# Editing a nanobody against ribonuclease VapC

The target is the bacterial ribonuclease VapC.

Target sequence: MSRIFWDTNLFIYLIEEYGELSERVVALRRRMLSRNDQLYTSALTLGEVLVKPTELGREALRREYEAAISAGAIVIPFDVDAARIYAGIRRNREIRPPDAIQLACAVRARVDLFITNDDRLSEKTIPGIQFVTSLGKSFL

Starting nanobody, numbered sequentially along the chain: QVQLQESGGGLVQAGGSLRLSCAASGSDGIFPYMTWYRQAPGKQREWVATMALDGTTKYASSVEGRFTLSRDNAKNTVYLQMNSLKPEDTAVYYCNLFVFPGDYWGQGTQVTVSS

Modelled complex:
Amino acid sequence: MSRIFWDTNLFIYLIEEYGELSERVVALRRRMLSRNDQLYTSALTLGEVLVKPTELGREALRREYEAAISAGAIVIPFDVDAARIYAGIRRNREIRPPDAIQLACAVRARVDLFITNDDRLSEKTIPGIQFVTSLGKSFL
Amino acid sequence: QVQLQESGGGLVQAGGSLRLSCAASGSDGIFPYMTWYRQAPGKQREWVATMALDGTTKYASSVEGRFTLSRDNAKNTVYLQMNSLKPEDTAVYYCNLFVFPGDYWGQGTQVTVSS
């Protein structure tokens, strides 16, 4: 049983049909469920996922997205403790602010694995996270 | 927890139509990522069609243009309308309802298409 954090795009691929990327995320989630892994994400991810239905005025869809994520994932707020971790992460200026927020929430939640679709981020070492990996390299 | 009840299978002549239903119970209105699979005797289970949470649909090339997904949120039910059926569509059809907290499968419904 592992504590696994998903970056925003993984939720997008699961919620909206993106072909092969969606198939990979579905397969990943099935493996996590079979191993009783715990799914984590940040409140930033929730906000980012809700942008599209909000822009389109699709209130019912917005509520469905929020309910699905909240039912399946532990949503970590960007609180004061995460902000302190964020400051440490941002010492590496190659890590952009949205990524640093996600990573700070992941460290705050003590996740074992951070999964992203950004290959550049997947090669970085982040104190407090055992592994940061890309969707294409994750074979859980 | 969530339970799926499939229905609508049966025997039909080639060129005919069937509508499969997958009714979910124990779900408080969350409309999940829904997929139909089928398994013919002696073959591997194959993907047929998927509806994502936003309503986007995709179909296997072997059924595109003939099969249509739809849903009724009030009844918590998804449908697979199967038109222009061929003998090679003969299989047990399985509904898979994927939600973030779980991955649920129906028991299957038999579709037999006679020539």

All structures here, and the effect of every sequence change, are computed predictions rather than measurements.

## K58L

Could K58L, in the binder's CDR2, weaken the interaction with the target?

Result: Yes, the model predicts weaker binding, so the starting design remains our template, the best design so far.

The lysine rests against target E17, an acidic loop residue that may favor a positive neighbor over a hydrophobic one. The mutant cannot be placed reliably, so the leucine's contacts are unknown.

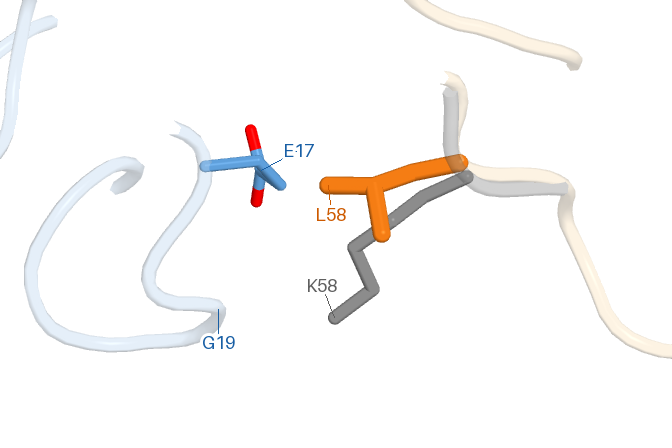
K58L laid onto the earlier design's pose near target E17 and G19, with the old side chain gray, the new one orange and target residues blue. In every panel, a dashed line is a polar contact in that particular model; some don't hold up in repeat predictions, and the text doesn't count them.

## I30G

Is it true that I30G, in CDR1, would leave binding unaffected?

Result: Yes, predicted binding is essentially unchanged, and the template keeps I30.

The isoleucine touches target A67, whereas glycine makes no consistent contact. That small hydrophobic contact seems dispensable, though a new hydrogen bond from binder Y33 to target S22 may offset its loss.

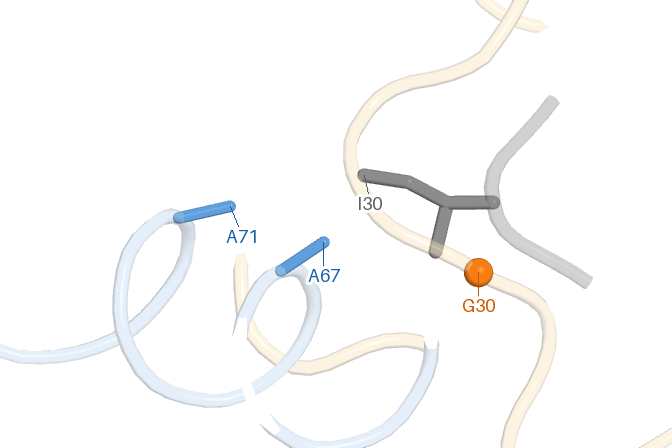
I30G with target A67 and A71.

## D54S

Would swapping the template for the CDR2 mutant D54S improve our hit?

Result: Yes, an improvement is predicted, and this mutant becomes the template.

The aspartate puts a negative charge beside target E16. Serine still lies against E16 and gains hydrogen bonds to the backbone of target I15, probably benefiting from both these bonds and the relief of repulsion. Binder N73 also gains a hydrogen bond to target E64.

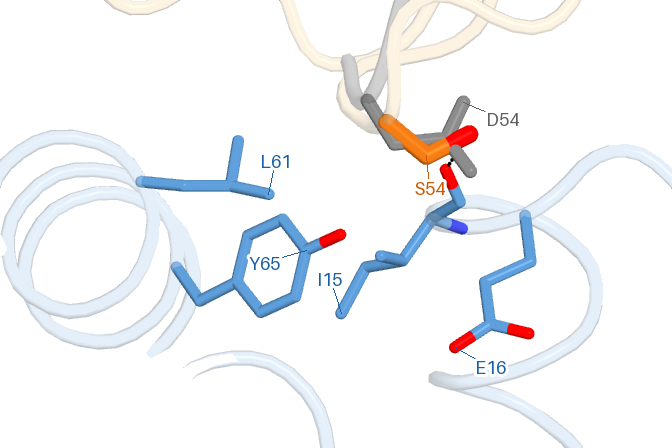
D54S with target I15, E16, L61 and Y65.

## N96H

Is the CDR3 mutant N96H affinity-enhancing, affinity-reducing or neutral?

Result: It is predicted to be strongly affinity-reducing, so N96 stays.

The asparagine hydrogen-bonds to target R30. A bulkier imidazole ring may not fit here, but the mutant's position on the target is too uncertain to show why it suffers.

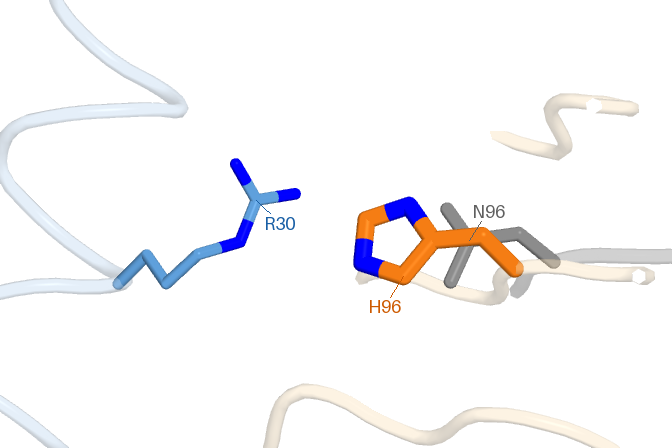
N96H with target R30.

## Y33N and L53Q

With Y33N in CDR1 and L53Q in CDR2, is binding stronger or weaker?

Result: Weaker, by prediction. Neither edit is kept.

Binder Y33 contacts target L14 and V26 and hydrogen-bonds to E17, while binder L53 lies against target I15, E64 and Y65 and forms a backbone hydrogen bond with I15. Both polar replacements only graze the target, the pose shifts, and binder S54 loses its bonds to I15. Lost hydrophobic packing is a plausible cause, but we cannot apportion it between the edits.

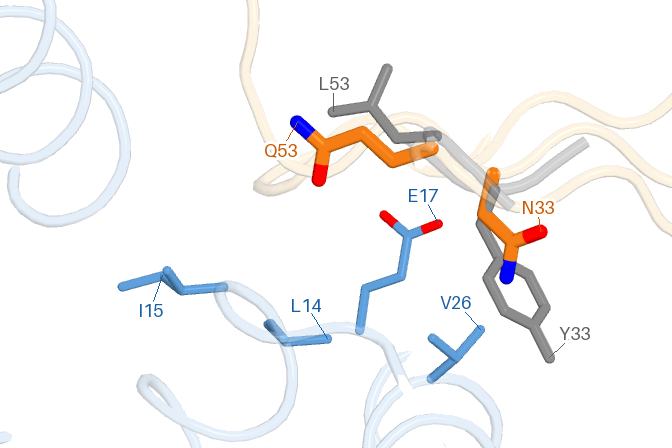
Y33N and L53Q with target L14, I15, E17 and V26, the old binder laid onto the new pose.

## T56S

Could T56S, in CDR2, weaken the interaction?

Result: Unlikely; predicted binding stays similar, and the template is unchanged.

Threonine rests on target E17, which serine, a methyl group smaller, hardly reaches. That contact appears to contribute little in this template.

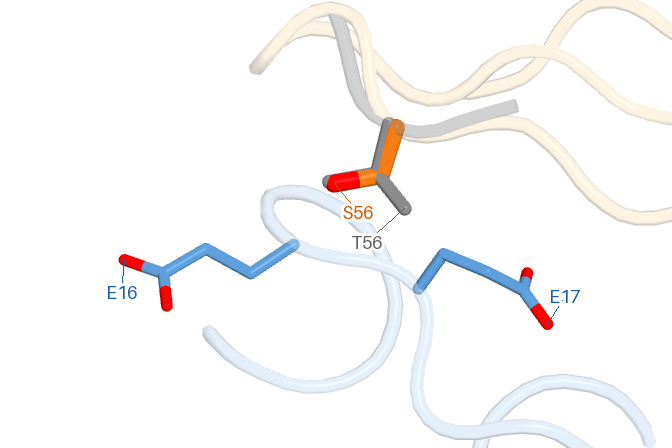
T56S with target E16 and E17.

## Y33L and F100L

Is it true that Y33L in CDR1, together with F100L in CDR3, would leave binding unaffected?

Result: No, binding is expected to rise. Both edits enter the template.

Binder L33 keeps the contact with target L14 but gives up V26 and the hydrogen bond to E17. Binder L100 loses target L14 and A68, yet still nestles against W6, F11, I69 and G72 and keeps its backbone hydrogen bond to R29. Leucines may fit these nonpolar surfaces more comfortably than rings do, though neither edit can be credited alone.

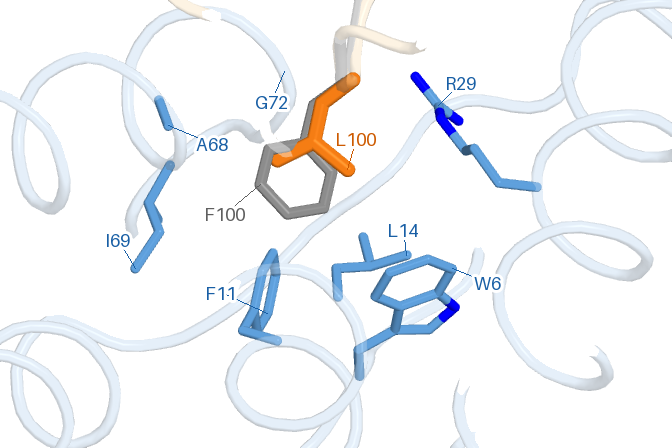
F100L with target W6, F11, L14, R29, A68, I69 and G72.

## P101Q

Would replacing the template with the CDR3 mutant P101Q improve our hit?

Result: Yes, the prediction improves, and Q101 is carried forward.

Both residues lie against target A71 and G72, so local contacts do not explain the gain. Removing proline's constraint may let the loop settle differently. Elsewhere, binder L33 gains target Y18, while binder N96 loses its hydrogen bond to target R30, which suggests that bond is not essential.

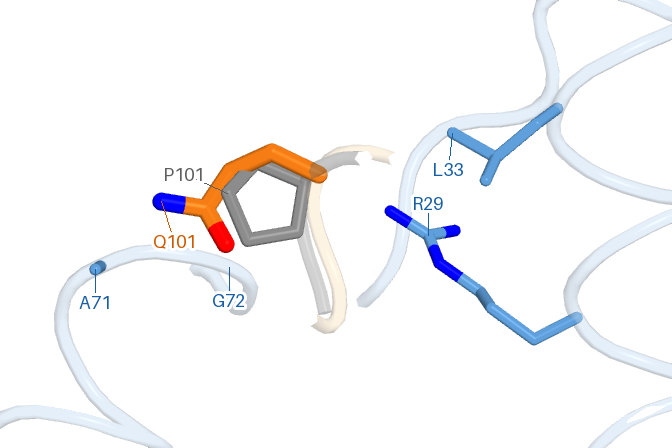
P101Q with target R29, L33, A71 and G72.

## S54I

How would you classify the CDR2 mutant S54I: affinity-enhancing, affinity-reducing or neutral?

Result: Affinity-reducing in the model, so S54 stays.

Isoleucine retains the main-chain bond with target I15 and touches E16 and K52, but it has no hydroxyl to replace serine's hydrogen bond to the E16 backbone. Binder L33 and T50 also lose target Y18. With aspartate and isoleucine both behind serine, this position seems to prefer something small, polar and uncharged.

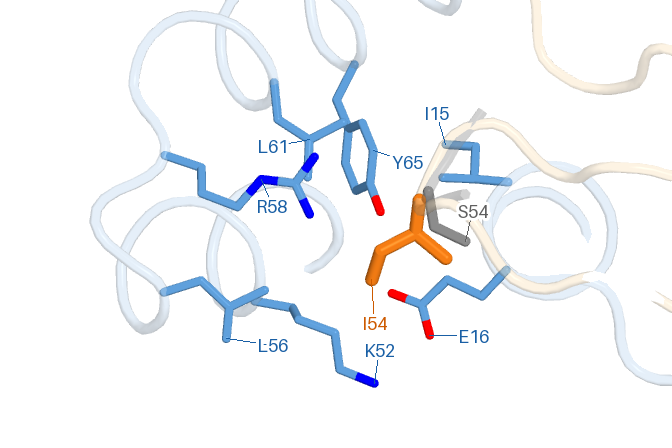
S54I with target I15, E16, K52, L56, R58, L61 and Y65.

## L53Y

Which word fits the binding of the CDR2 mutant L53Y, stronger or weaker?

Result: Weaker is the prediction. The template keeps L53.

Tyrosine contacts target L61 and Y65 and hydrogen-bonds to E64, but loses leucine's packing and backbone bond with I15. Binder P32 and L33 also lose target I15 and L14, respectively. The larger ring may hold the binder away from this helix, at a cost the new bond does not repay.

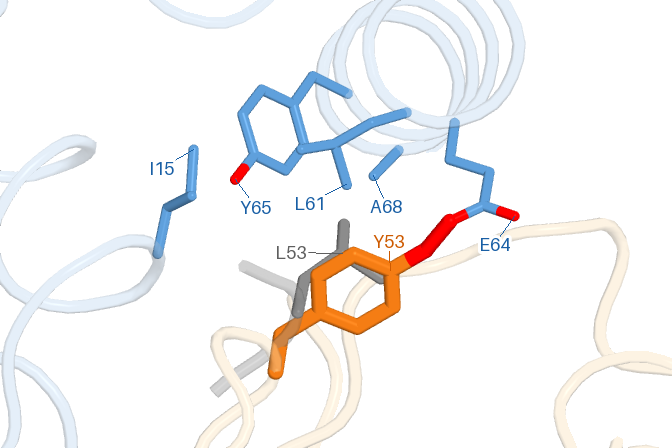
L53Y with target I15, L61, E64, Y65 and A68.

## L33N

Could L33N, in the binder's CDR1, weaken the interaction?

Result: Yes, modelled binding weakens, and leucine is retained.

Leucine sits against target L14 and Y18, whereas asparagine only brushes L14 and V26. This time the asparagine is tested alone, supporting the inference that binder position 33 needs a hydrophobic side chain to cover this patch.

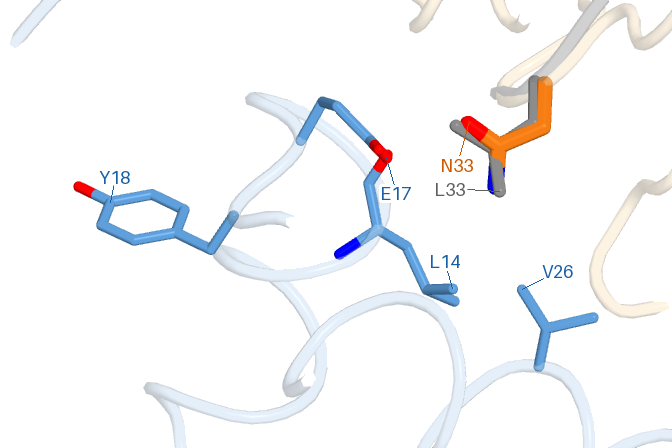
Binder L33N with target L14, E17, Y18 and V26.

## G102I

Is it true that G102I, in CDR3, would leave binding unaffected?

Result: No, predicted binding drops sharply. G102 stays.

Glycine just skims target L33, and isoleucine finds no stable contact at all. Binder L100 loses target L39, and binder L53 loses its backbone bond with target I15. Glycine may permit a loop shape that a branched residue resists, which would let a residue with almost no contact matter greatly.

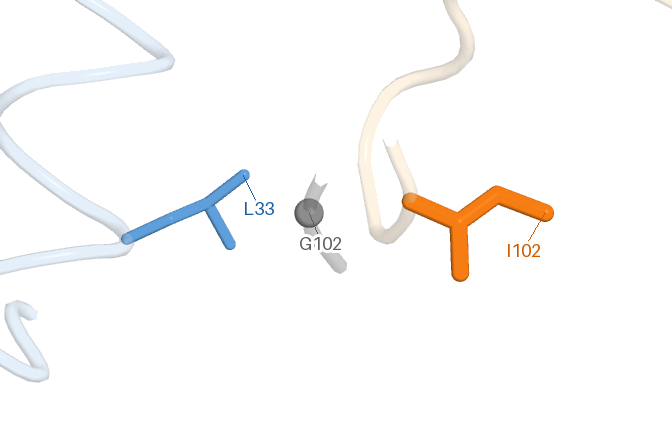
G102I with target L33.

## L53E and K58E

Would trading the template for a mutant with L53E and K58E, both in CDR2, improve our hit?

Result: No, a large setback is predicted, and both edits are dropped.

In the template, binder L53 contacts target I15, E64 and Y65, and binder K58 lies on target Y18. The mutant yields no trustworthy pose. Two new negative charges near target E16, E17 and E64 could well be repelled, but their effects cannot be separated.

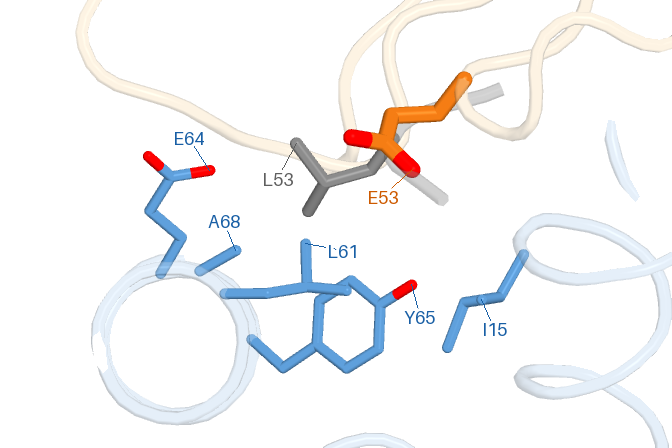
L53E with target I15, L61, E64, Y65 and A68.

## T56S on the current template

With L33, L100 and Q101 now in the binder, is T56S affinity-enhancing, affinity-reducing or neutral?

Result: Affinity-enhancing, as computed. S56 joins the template.

Threonine here hydrogen-bonds to the backbone of target E16, while serine makes only glancing contact with E16 and E17. The contacts offer no explanation for the gain. Since the same edit was neutral earlier, its value seems to depend on the surrounding sequence.

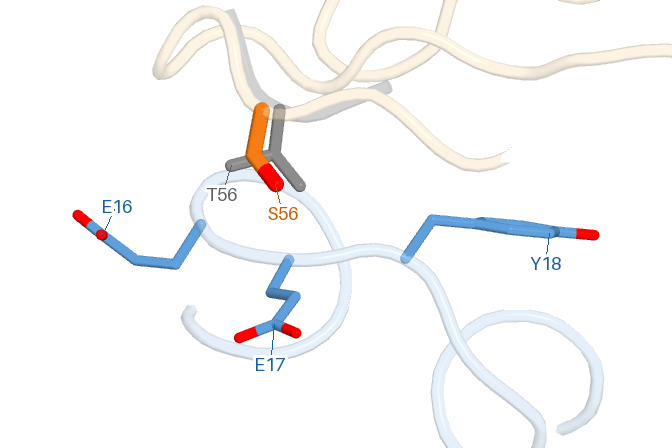
T56S with target E16, E17 and Y18.

## A52V

Does A52V, in CDR2, make binding stronger or weaker?

Result: Neither; the predictions are about equal, so A52 remains.

Alanine scarcely reaches the target, while valine presses against target I15, E16, E17 and Y18. Added contact need not help, perhaps because a nonpolar group gains little beside two glutamates.

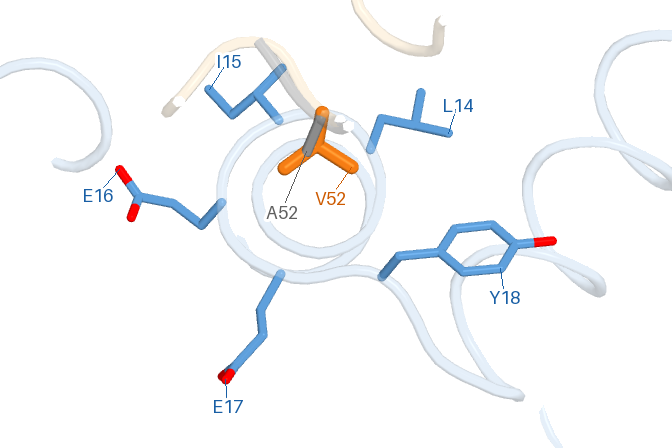
A52V with target L14, I15, E16, E17 and Y18.

## P32L

Could P32L, in CDR1, weaken the interaction?

Result: Unlikely; it is predicted to strengthen it, and the mutant becomes the template.

Proline rests on target L14, while leucine extends to I15 and A68 as well, plausibly filling the nonpolar space between two helices. Binder S54 regains a hydrogen bond to the backbone of target I15, although binder L53 no longer packs against that residue.

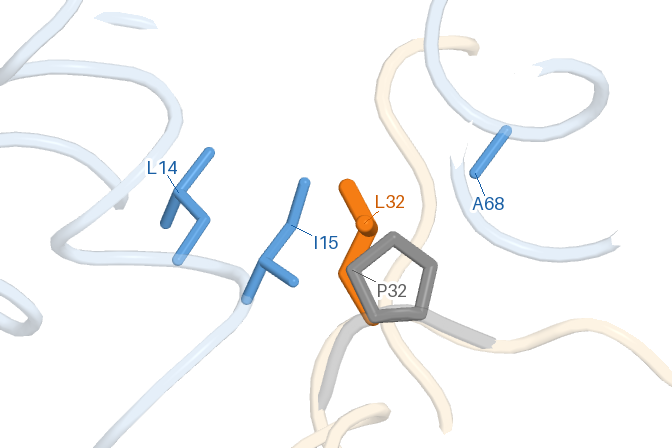
P32L with target L14, I15 and A68.

## What this target wants from a binder

The best design carries P32L, Y33L, D54S, T56S, F100L and P101Q. Its predicted binding is far better than the starting design's, and its interface is modelled with confidence.

Final sequence: QVQLQESGGGLVQAGGSLRLSCAASGSDGIFLLMTWYRQAPGKQREWVATMALSGSTKYASSVEGRFTLSRDNAKNTVYLQMNSLKPEDTAVYYCNLFVLQGDYWGQGTQVTVSS

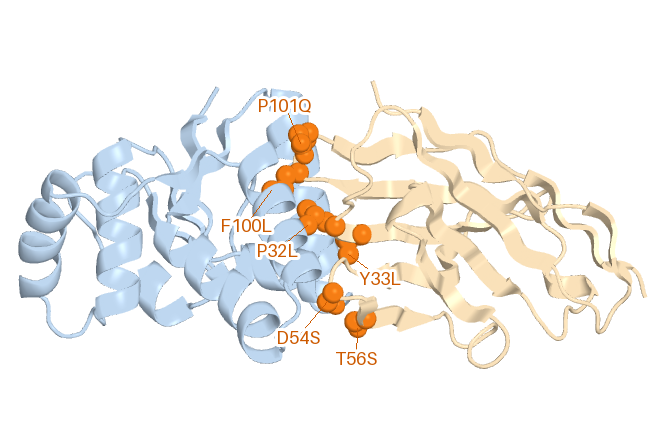
The whole final complex, with the target pale blue, the binder pale orange and side chains that differ from the start as orange spheres.

The predictions favor hydrophobic side chains of moderate size over the target's nonpolar surface. Binder L32 and L33 cover target L14 and its neighbors, and binder L100 reaches target W6, F11, L39 and G72. Binder F98, never varied, lies on target L14, V26 and R29, and Q101 is preferred to proline beside target A71 and G72.

In CDR2, they favor leucine at 53 and a small, neutral hydrogen-bonding residue at 54, both bonded to the backbone of target I15. Serine suits 56 in the final context, and lysine suits 58, beside target Y18. Salt bridges from binder R71 to target E64 and from binder D103 to target R30 appear in both the starting and final models, though neither was tested.

The predictions argue against acidic residues facing the target's glutamates, asparagine at binder position 33, tyrosine at 53, isoleucine at 54, leucine at 58, and added bulk at N96 or G102.